# Designing a minibinder for a Priestia megaterium fumarylacetoacetate hydrolase family protein

Target sequence: MLYQLGTATIEGKEKVILYFKEEYIDLERLLARVKPSLKVNSLLEMTKEWTYWTDEITTILKSTSTFVSEELLAQSEINWEAPILYPNKLICIGANYTDHIEEMGKERVIVTPYSFLKPASTTLRGHRKEVALPKTSNMIDWEAELAVVIGKYGKDIKKEDALTYVAGYTLLNDLSDREAVVNSDGLGIDWVVHKAHDGFAPMGPLVTPAQFIPDPQDLKIKLEVNNEIKQDSHTSKMIFTVAEIIEHLSSIMTLEPGDVIATGTPAGAGFGRNEFLKSGDTVIVEIEKLGTLITHIQ

Starting binder, a 76-residue design: RRRLVQSARIDSRPREDGKLAIEAEIRLNTRSERLALQIALRKLSALFNFPFIEDDFDVDLERRGGDTIVRLKLKN

All structures and effects on binding described here are computed predictions, not measurements.

## Design 1: p.Ala46Val, p.Asn49Asp

What happens when the binder's helix gains a valine and the following loop an aspartate?

Result: Predicted binding is improved, and this design becomes the incumbent, the best so far. Binder Ala46 packs against target Ile189, whereas the larger valine also reaches Val181 and Trp191. Binder Asp49 keeps asparagine's hydrogen bond to target Tyr114 and adds bonds to His100 and the Ala95 backbone. Either substitution could be responsible.

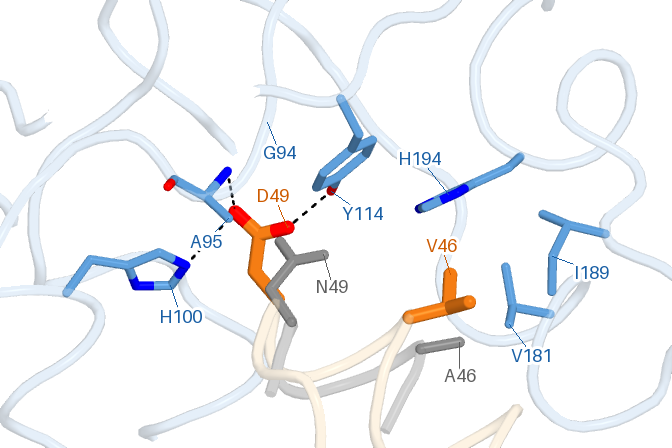
p.Asn49Asp and p.Ala46Val near target His100, Tyr114, Val181 and Ile189, with old side chains gray, new ones orange and target residues blue. These views use one predicted model apiece and draw its polar contacts as dashes; the text follows the consensus of the predictions, so the two can differ.

## Design 2: p.Glu33Pro, p.Phe50Leu

How does the incumbent respond to proline in its helix and a smaller loop hydrophobe?

Result: Predicted binding improves, and both substitutions carry forward. Binder position 33 has no steady target contact before or after. Binder Leu50 retains phenylalanine's packing against target Ile101 and Met104 but trades Lys106 for His100. The smaller side chain may fit more closely, though proline could contribute indirectly.

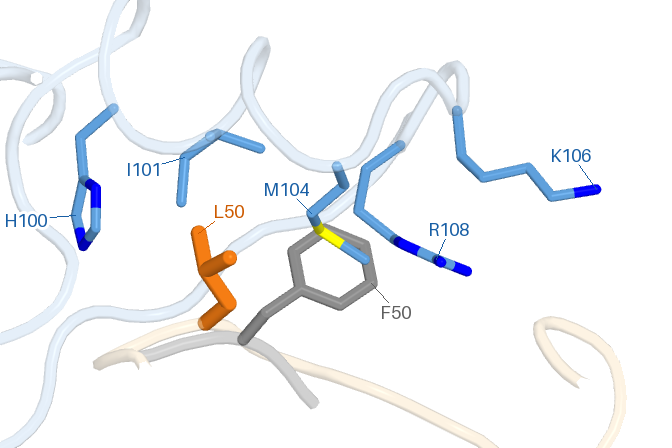
p.Phe50Leu near target His100, Ile101, Met104 and Lys106.

## Design 3: p.Arg3His, p.Ser12Asn, p.Pro51Met, p.Asp56Glu

What follows from changing three loop residues and one in the first strand?

Result: Predicted binding is greatly reduced, so the incumbent stays. In the incumbent, Arg3 and Asp56 form salt bridges with target Asp185 and Arg108, Ser12 hydrogen-bonds to target Gly272, and Pro51 rests on target Ile101, Met104 and Val111. The variant cannot be placed reliably, leaving the cause open.

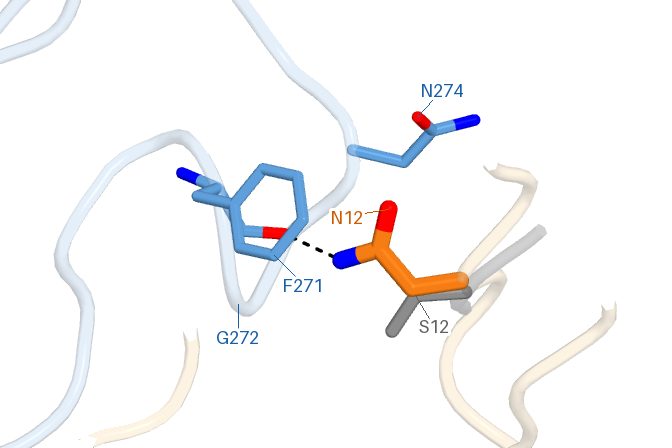
p.Ser12Asn near target Phe271, Gly272 and Asn274.

## Design 4: p.Leu20Tyr, p.Lys43Gln

What do tyrosine in the second strand and glutamine in the helix do?

Result: Predicted binding drops sharply, and the pair is discarded. Binder Tyr20 keeps leucine's contacts and adds a hydrogen bond to target Glu103. Binder Gln43, however, only grazes target Val181 and Ser184, whose backbones lysine hydrogen-bonds. Losing lysine's long, charged reach to those carbonyls is a plausible cause.

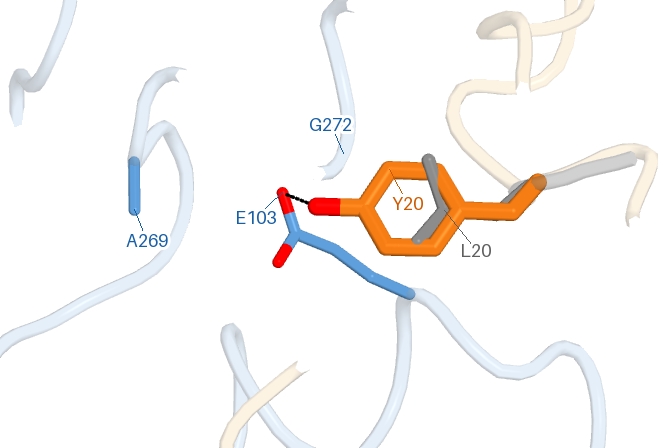
p.Leu20Tyr near target Glu103 and Gly272.

## Design 5: p.Pro14Gln, p.Lys43Ser, p.Leu50Met, p.Lys75Asp

How do these strand, helix and loop substitutions fare together?

Result: A large reduction in predicted binding leaves the incumbent in place. No dependable binding arrangement emerges. Binder Ser43 is probably too short to replace lysine's hydrogen bonds, but the other substitutions also alter binder residues touching target Arg273, Met104 and Lys106.

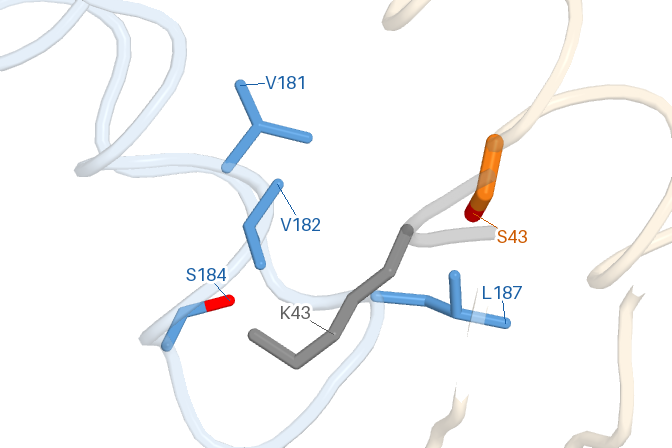
p.Lys43Ser near target Val181, Val182 and Ser184.

## Design 6: p.Leu35Phe, p.Ile53Thr

What comes of an aromatic helix residue and a polar loop residue?

Result: Predicted binding is reduced, and neither is kept. Binder Phe35 reaches target Leu187, where leucine makes no steady contact. The smaller binder Thr53 loses isoleucine's packing against target Arg108, and the binder's last two residues lose hydrogen bonds. These losses may outweigh the gain.

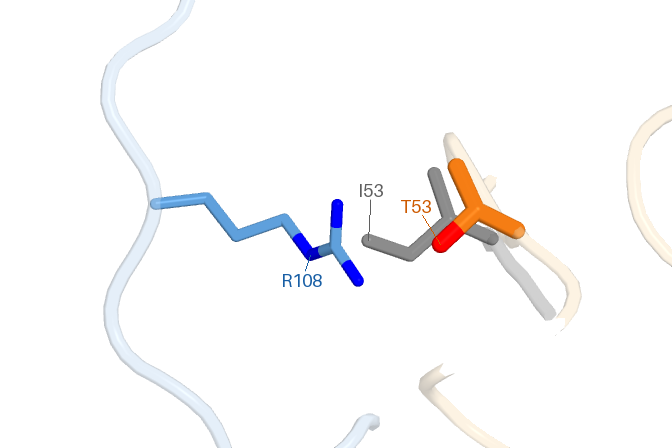
p.Ile53Thr near target Arg108.

## Design 7: p.Leu35Phe, p.Lys75Arg

What if that phenylalanine is paired with arginine near the C-terminus?

Result: The incumbent stands, as predicted binding is reduced. Binder Phe35 makes no steady contact here. Binder Arg75 preserves the backbone hydrogen bond to target Lys106 but brings its positive charge close to that lysine, which may be unfavorable.

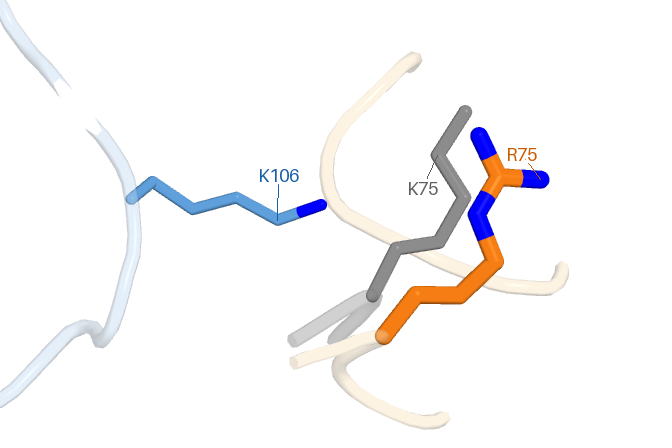
p.Lys75Arg near target Lys106.

## Design 8: p.Leu4Ala, p.Val5Thr, p.Asp49Asn, p.Lys75Glu

What is the effect of restoring binder Asn49 alongside three substitutions near the chain ends?

Result: Predicted binding is much reduced, and all are dropped. The binder shifts: its positions 4 and 5 lose their backbone bonds to target Asp185, and Glu75 has no steady contact. Binder Asn49 leaves target His100 and Tyr114 for Glu143 and Thr265. With so much moving, no single substitution can be blamed.

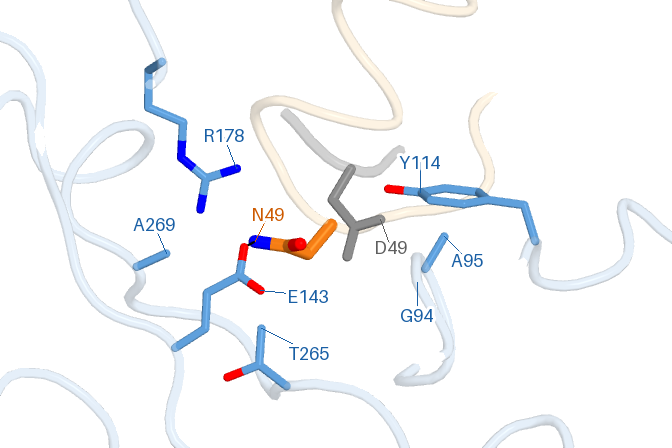
p.Asp49Asn near target Ala95, Tyr114, Glu143 and Thr265.

## Design 9: p.Ile10Val, p.Arg42Tyr

How do a shorter strand residue and a helix tyrosine compare with the incumbent?

Result: They greatly reduce predicted binding and are set aside. Binder Val10 still touches target Phe271. Binder Tyr42 packs against target Gly188 and Ile189 but lacks arginine's hydrogen bond to the Leu187 backbone, suggesting that ring packing is a poor replacement.

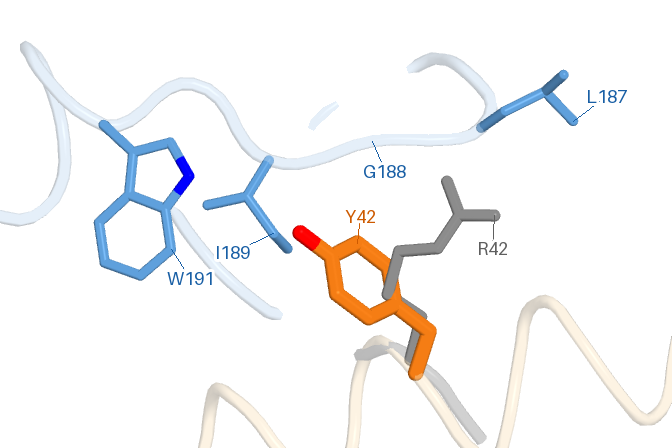
p.Arg42Tyr near target Leu187, Gly188 and Ile189.

## Design 10: p.Asp49Lys, p.Asn76His

What happens with a charge reversal in the loop and a terminal histidine?

Result: Predicted binding falls steeply, so the incumbent remains. Binder Asp49 lies near the like-charged target Glu143, which might seem to invite lysine. Yet lysine cannot accept hydrogen bonds as aspartate does, and the variant has no trustworthy placement. Replacing binder Asn76, which bonds to target Met104, may also matter.

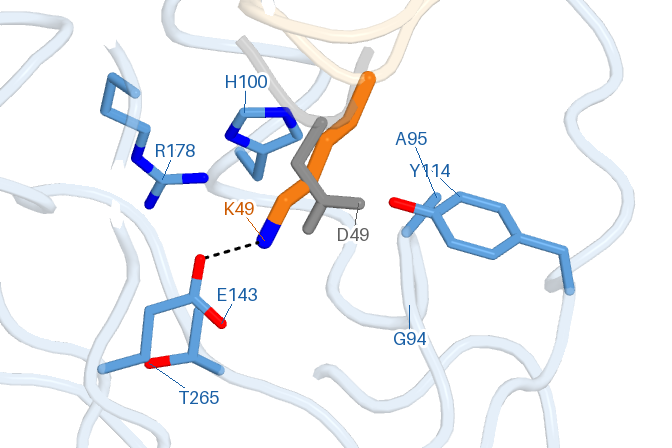
p.Asp49Lys near target His100, Tyr114 and Glu143.

## Design 11: p.Arg27Glu, p.Leu35Phe

How does the helix phenylalanine fare with a second-strand charge reversal?

Result: Predicted binding is essentially unchanged, and the incumbent is retained. Binder position 27 has no steady target contact with either charge. Binder Phe35 packs against target Leu187, while binder Leu4 stops packing against target Asp185, perhaps an even exchange.

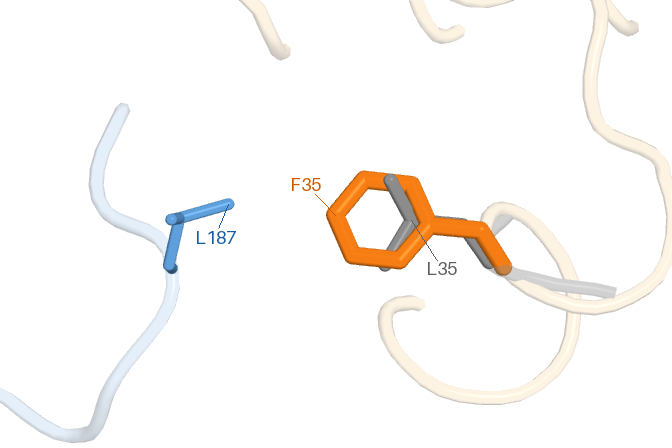
p.Leu35Phe near target Leu187.

## Design 12: p.Ile10Leu, p.Arg42Pro

What follows from leucine in the first strand and proline within the helix?

Result: The pair is rejected, with predicted binding greatly reduced. Binder Leu10 touches target Val182 instead of Phe271. Binder Pro42 scarcely reaches target Ile189, loses arginine's bond to target Leu187 and may strain the helix, since proline lacks a backbone NH.

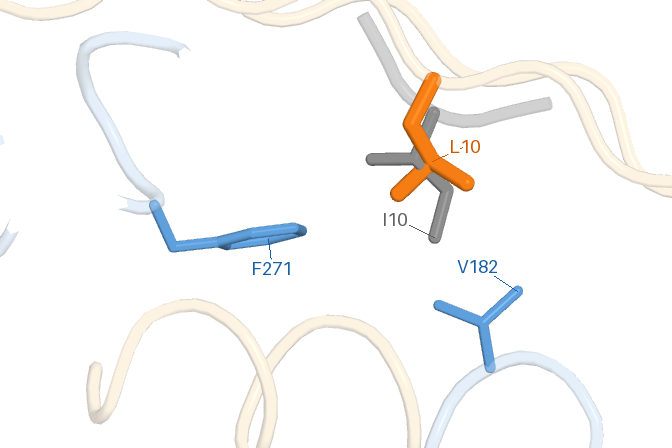
p.Ile10Leu near target Val182 and Phe271.

## Design 13: p.Asp49Ile, p.Phe52Ile

What do two isoleucines do in the loop after the helix?

Result: Predicted binding is sharply reduced, and the incumbent holds. The modelled complex is too uncertain to read. Binder Ile49 has no polar side chain for target His100 and Tyr114, a likely cost, while position 52 gives up the ring that packs against target Met104.

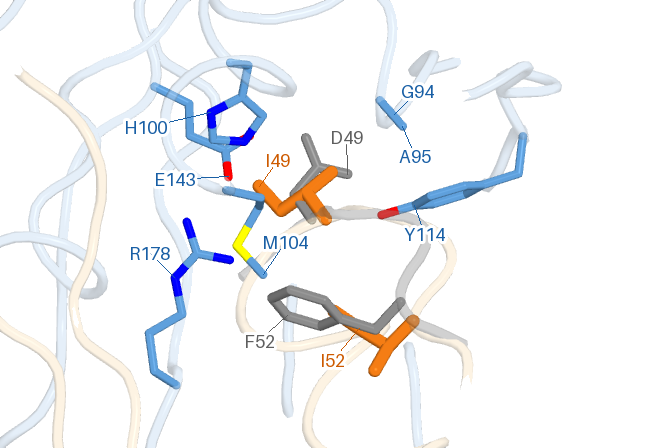
p.Asp49Ile and p.Phe52Ile near target His100, Met104 and Tyr114.

## Design 14: p.Pro14Lys, p.Arg42Leu, p.Lys43Val, p.Ile53Glu

What if two helix charges become hydrophobes, while a strand and a loop gain charges?

Result: This reduces predicted binding and is not adopted. Binder Lys14 gains a salt bridge with target Glu103, though it sits near the like-charged Arg273. Binder Leu42 and Val43 pack against target Ile189 without their predecessors' hydrogen bonds, and binder Glu53 loses target Arg108. The new bridge may only partly compensate.

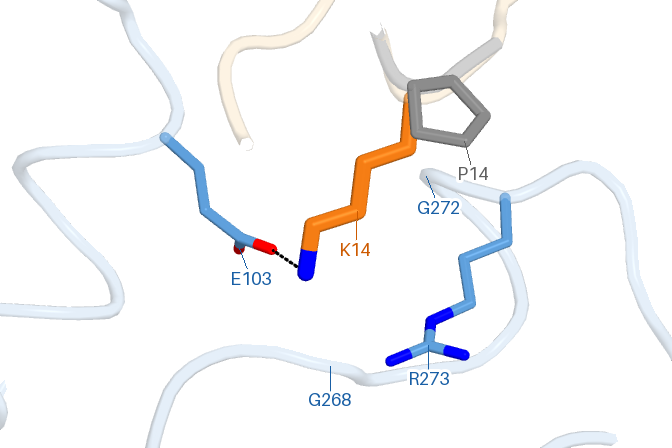
p.Pro14Lys near target Glu103, Gly272 and Arg273.

## Design 15: p.Arg13His, p.Leu20Asn

How do histidine and asparagine fare in the first two strands?

Result: Predicted binding is greatly reduced, so neither carries forward. Binder position 13 only brushes target Gly272 either way. Binder Asn20 keeps the backbone bond with target Glu103, but binder Leu47 and Asp49 lose backbone bonds to target Arg178 and His100. Replacing the hydrophobic leucine may unsettle neighboring contacts.

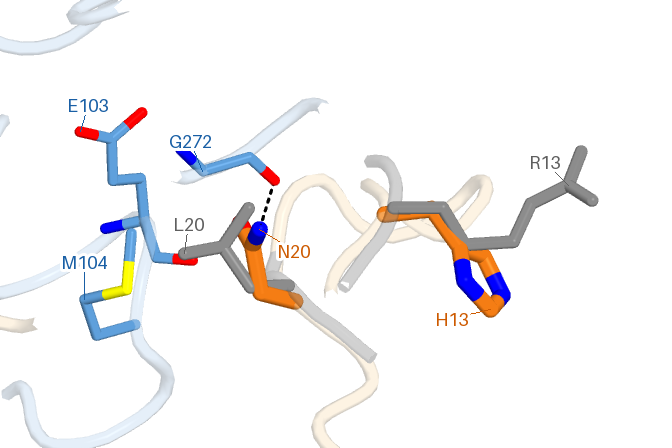
p.Leu20Asn and p.Arg13His near target Glu103, Met104 and Gly272.

## Design 16: p.Arg27Glu, p.Leu35Phe, p.Ile53Thr, p.Lys75Arg

What happens when these previously paired substitutions are combined?

Result: Predicted binding is improved, making this the new incumbent. Binder Glu27 and Thr53 have no steady target contacts, while Phe35 and Arg75 only skim target Leu187 and Met104. Binder Arg42 gains packing against target Gly188, but binder Arg3 loses its salt bridge. The contacts do not explain the improvement, which none of the earlier pairs shows.

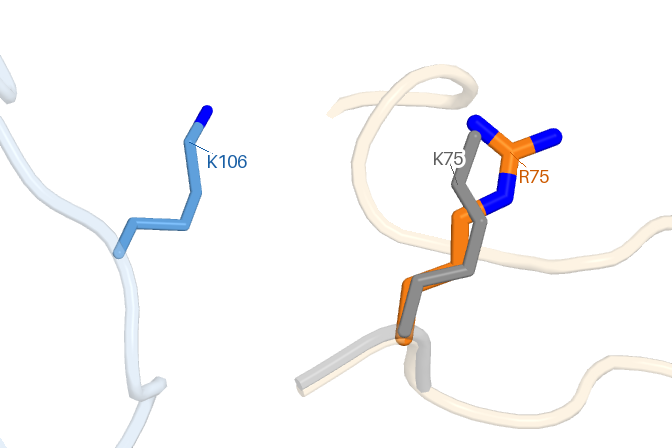
p.Lys75Arg near target Lys106.

## Design 17: p.Val5Thr, p.Arg13Leu, p.Asp49Arg, p.Asn76Phe

What comes of a loop arginine with three other substitutions?

Result: Predicted binding is far weaker, and the incumbent stays. No credible arrangement is found. The incumbent's Val5, Arg13 and Asn76 hydrogen-bond to target Asp185, Gly272 and Met104, so several causes are possible. Bulky, positive Arg49 probably cannot reproduce aspartate's hydrogen bonds.

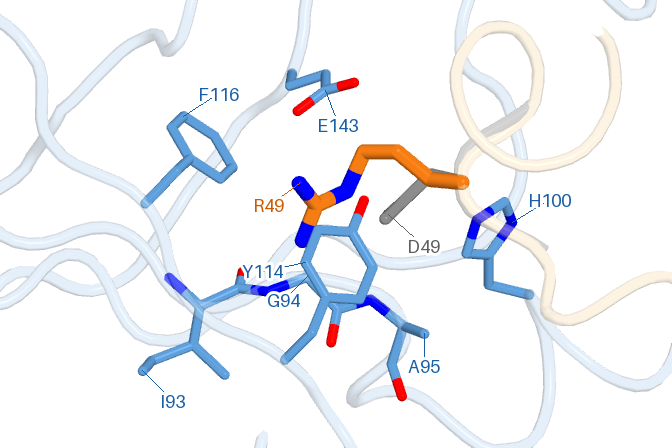
p.Asp49Arg, laid onto the incumbent's pose, near target His100, Tyr114 and Glu143.

## The final design

Design 16 is the overall best, with a confidently modelled interface and much better predicted binding than the start. It carries p.Arg27Glu, p.Glu33Pro, p.Leu35Phe, p.Ala46Val, p.Asn49Asp, p.Phe50Leu, p.Ile53Thr and p.Lys75Arg.

Final sequence: RRRLVQSARIDSRPREDGKLAIEAEIELNTRSPRFALQIALRKLSVLFDLPFTEDDFDVDLERRGGDTIVRLKLRN

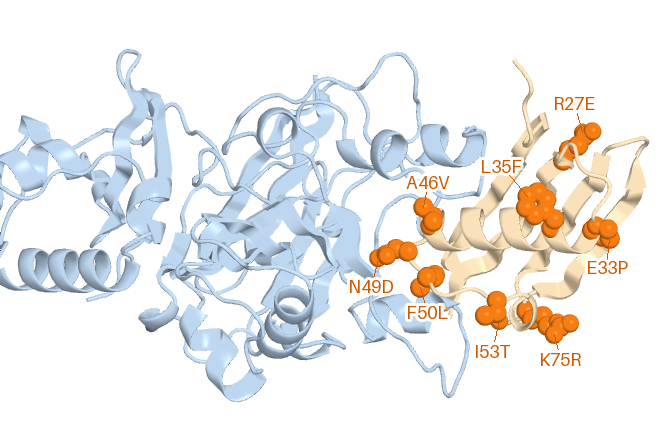
The final complex, target pale blue and binder pale orange, with side chains that differ from the start as orange spheres.

## What this target wants from a binder

The predictions favor aspartate at binder position 49, hydrogen-bonding to target Ala95, His100 and Tyr114 despite nearby Glu143. They also favor long, positive side chains at binder positions 42 and 43, reaching the target backbone between Val181 and Leu187.

Hydrophobic packing surrounds these bonds: binder Val46 meets target Ile189 and Trp191, binder Ile10, Leu47 and Phe48 meet target Phe271, and binder Leu50, Pro51 and Phe52 meet target Met104. The favored design also keeps backbone bonds from its Leu4 and Val5 to target Asp185, and from its Leu20 to target Glu103.

The predictions argue against positive or hydrophobic residues at binder position 49, uncharged ones at 42 and 43, and tyrosine or asparagine at 20. Because substitutions always come in groups, these preferences are inferences, and combinations need judging as a whole.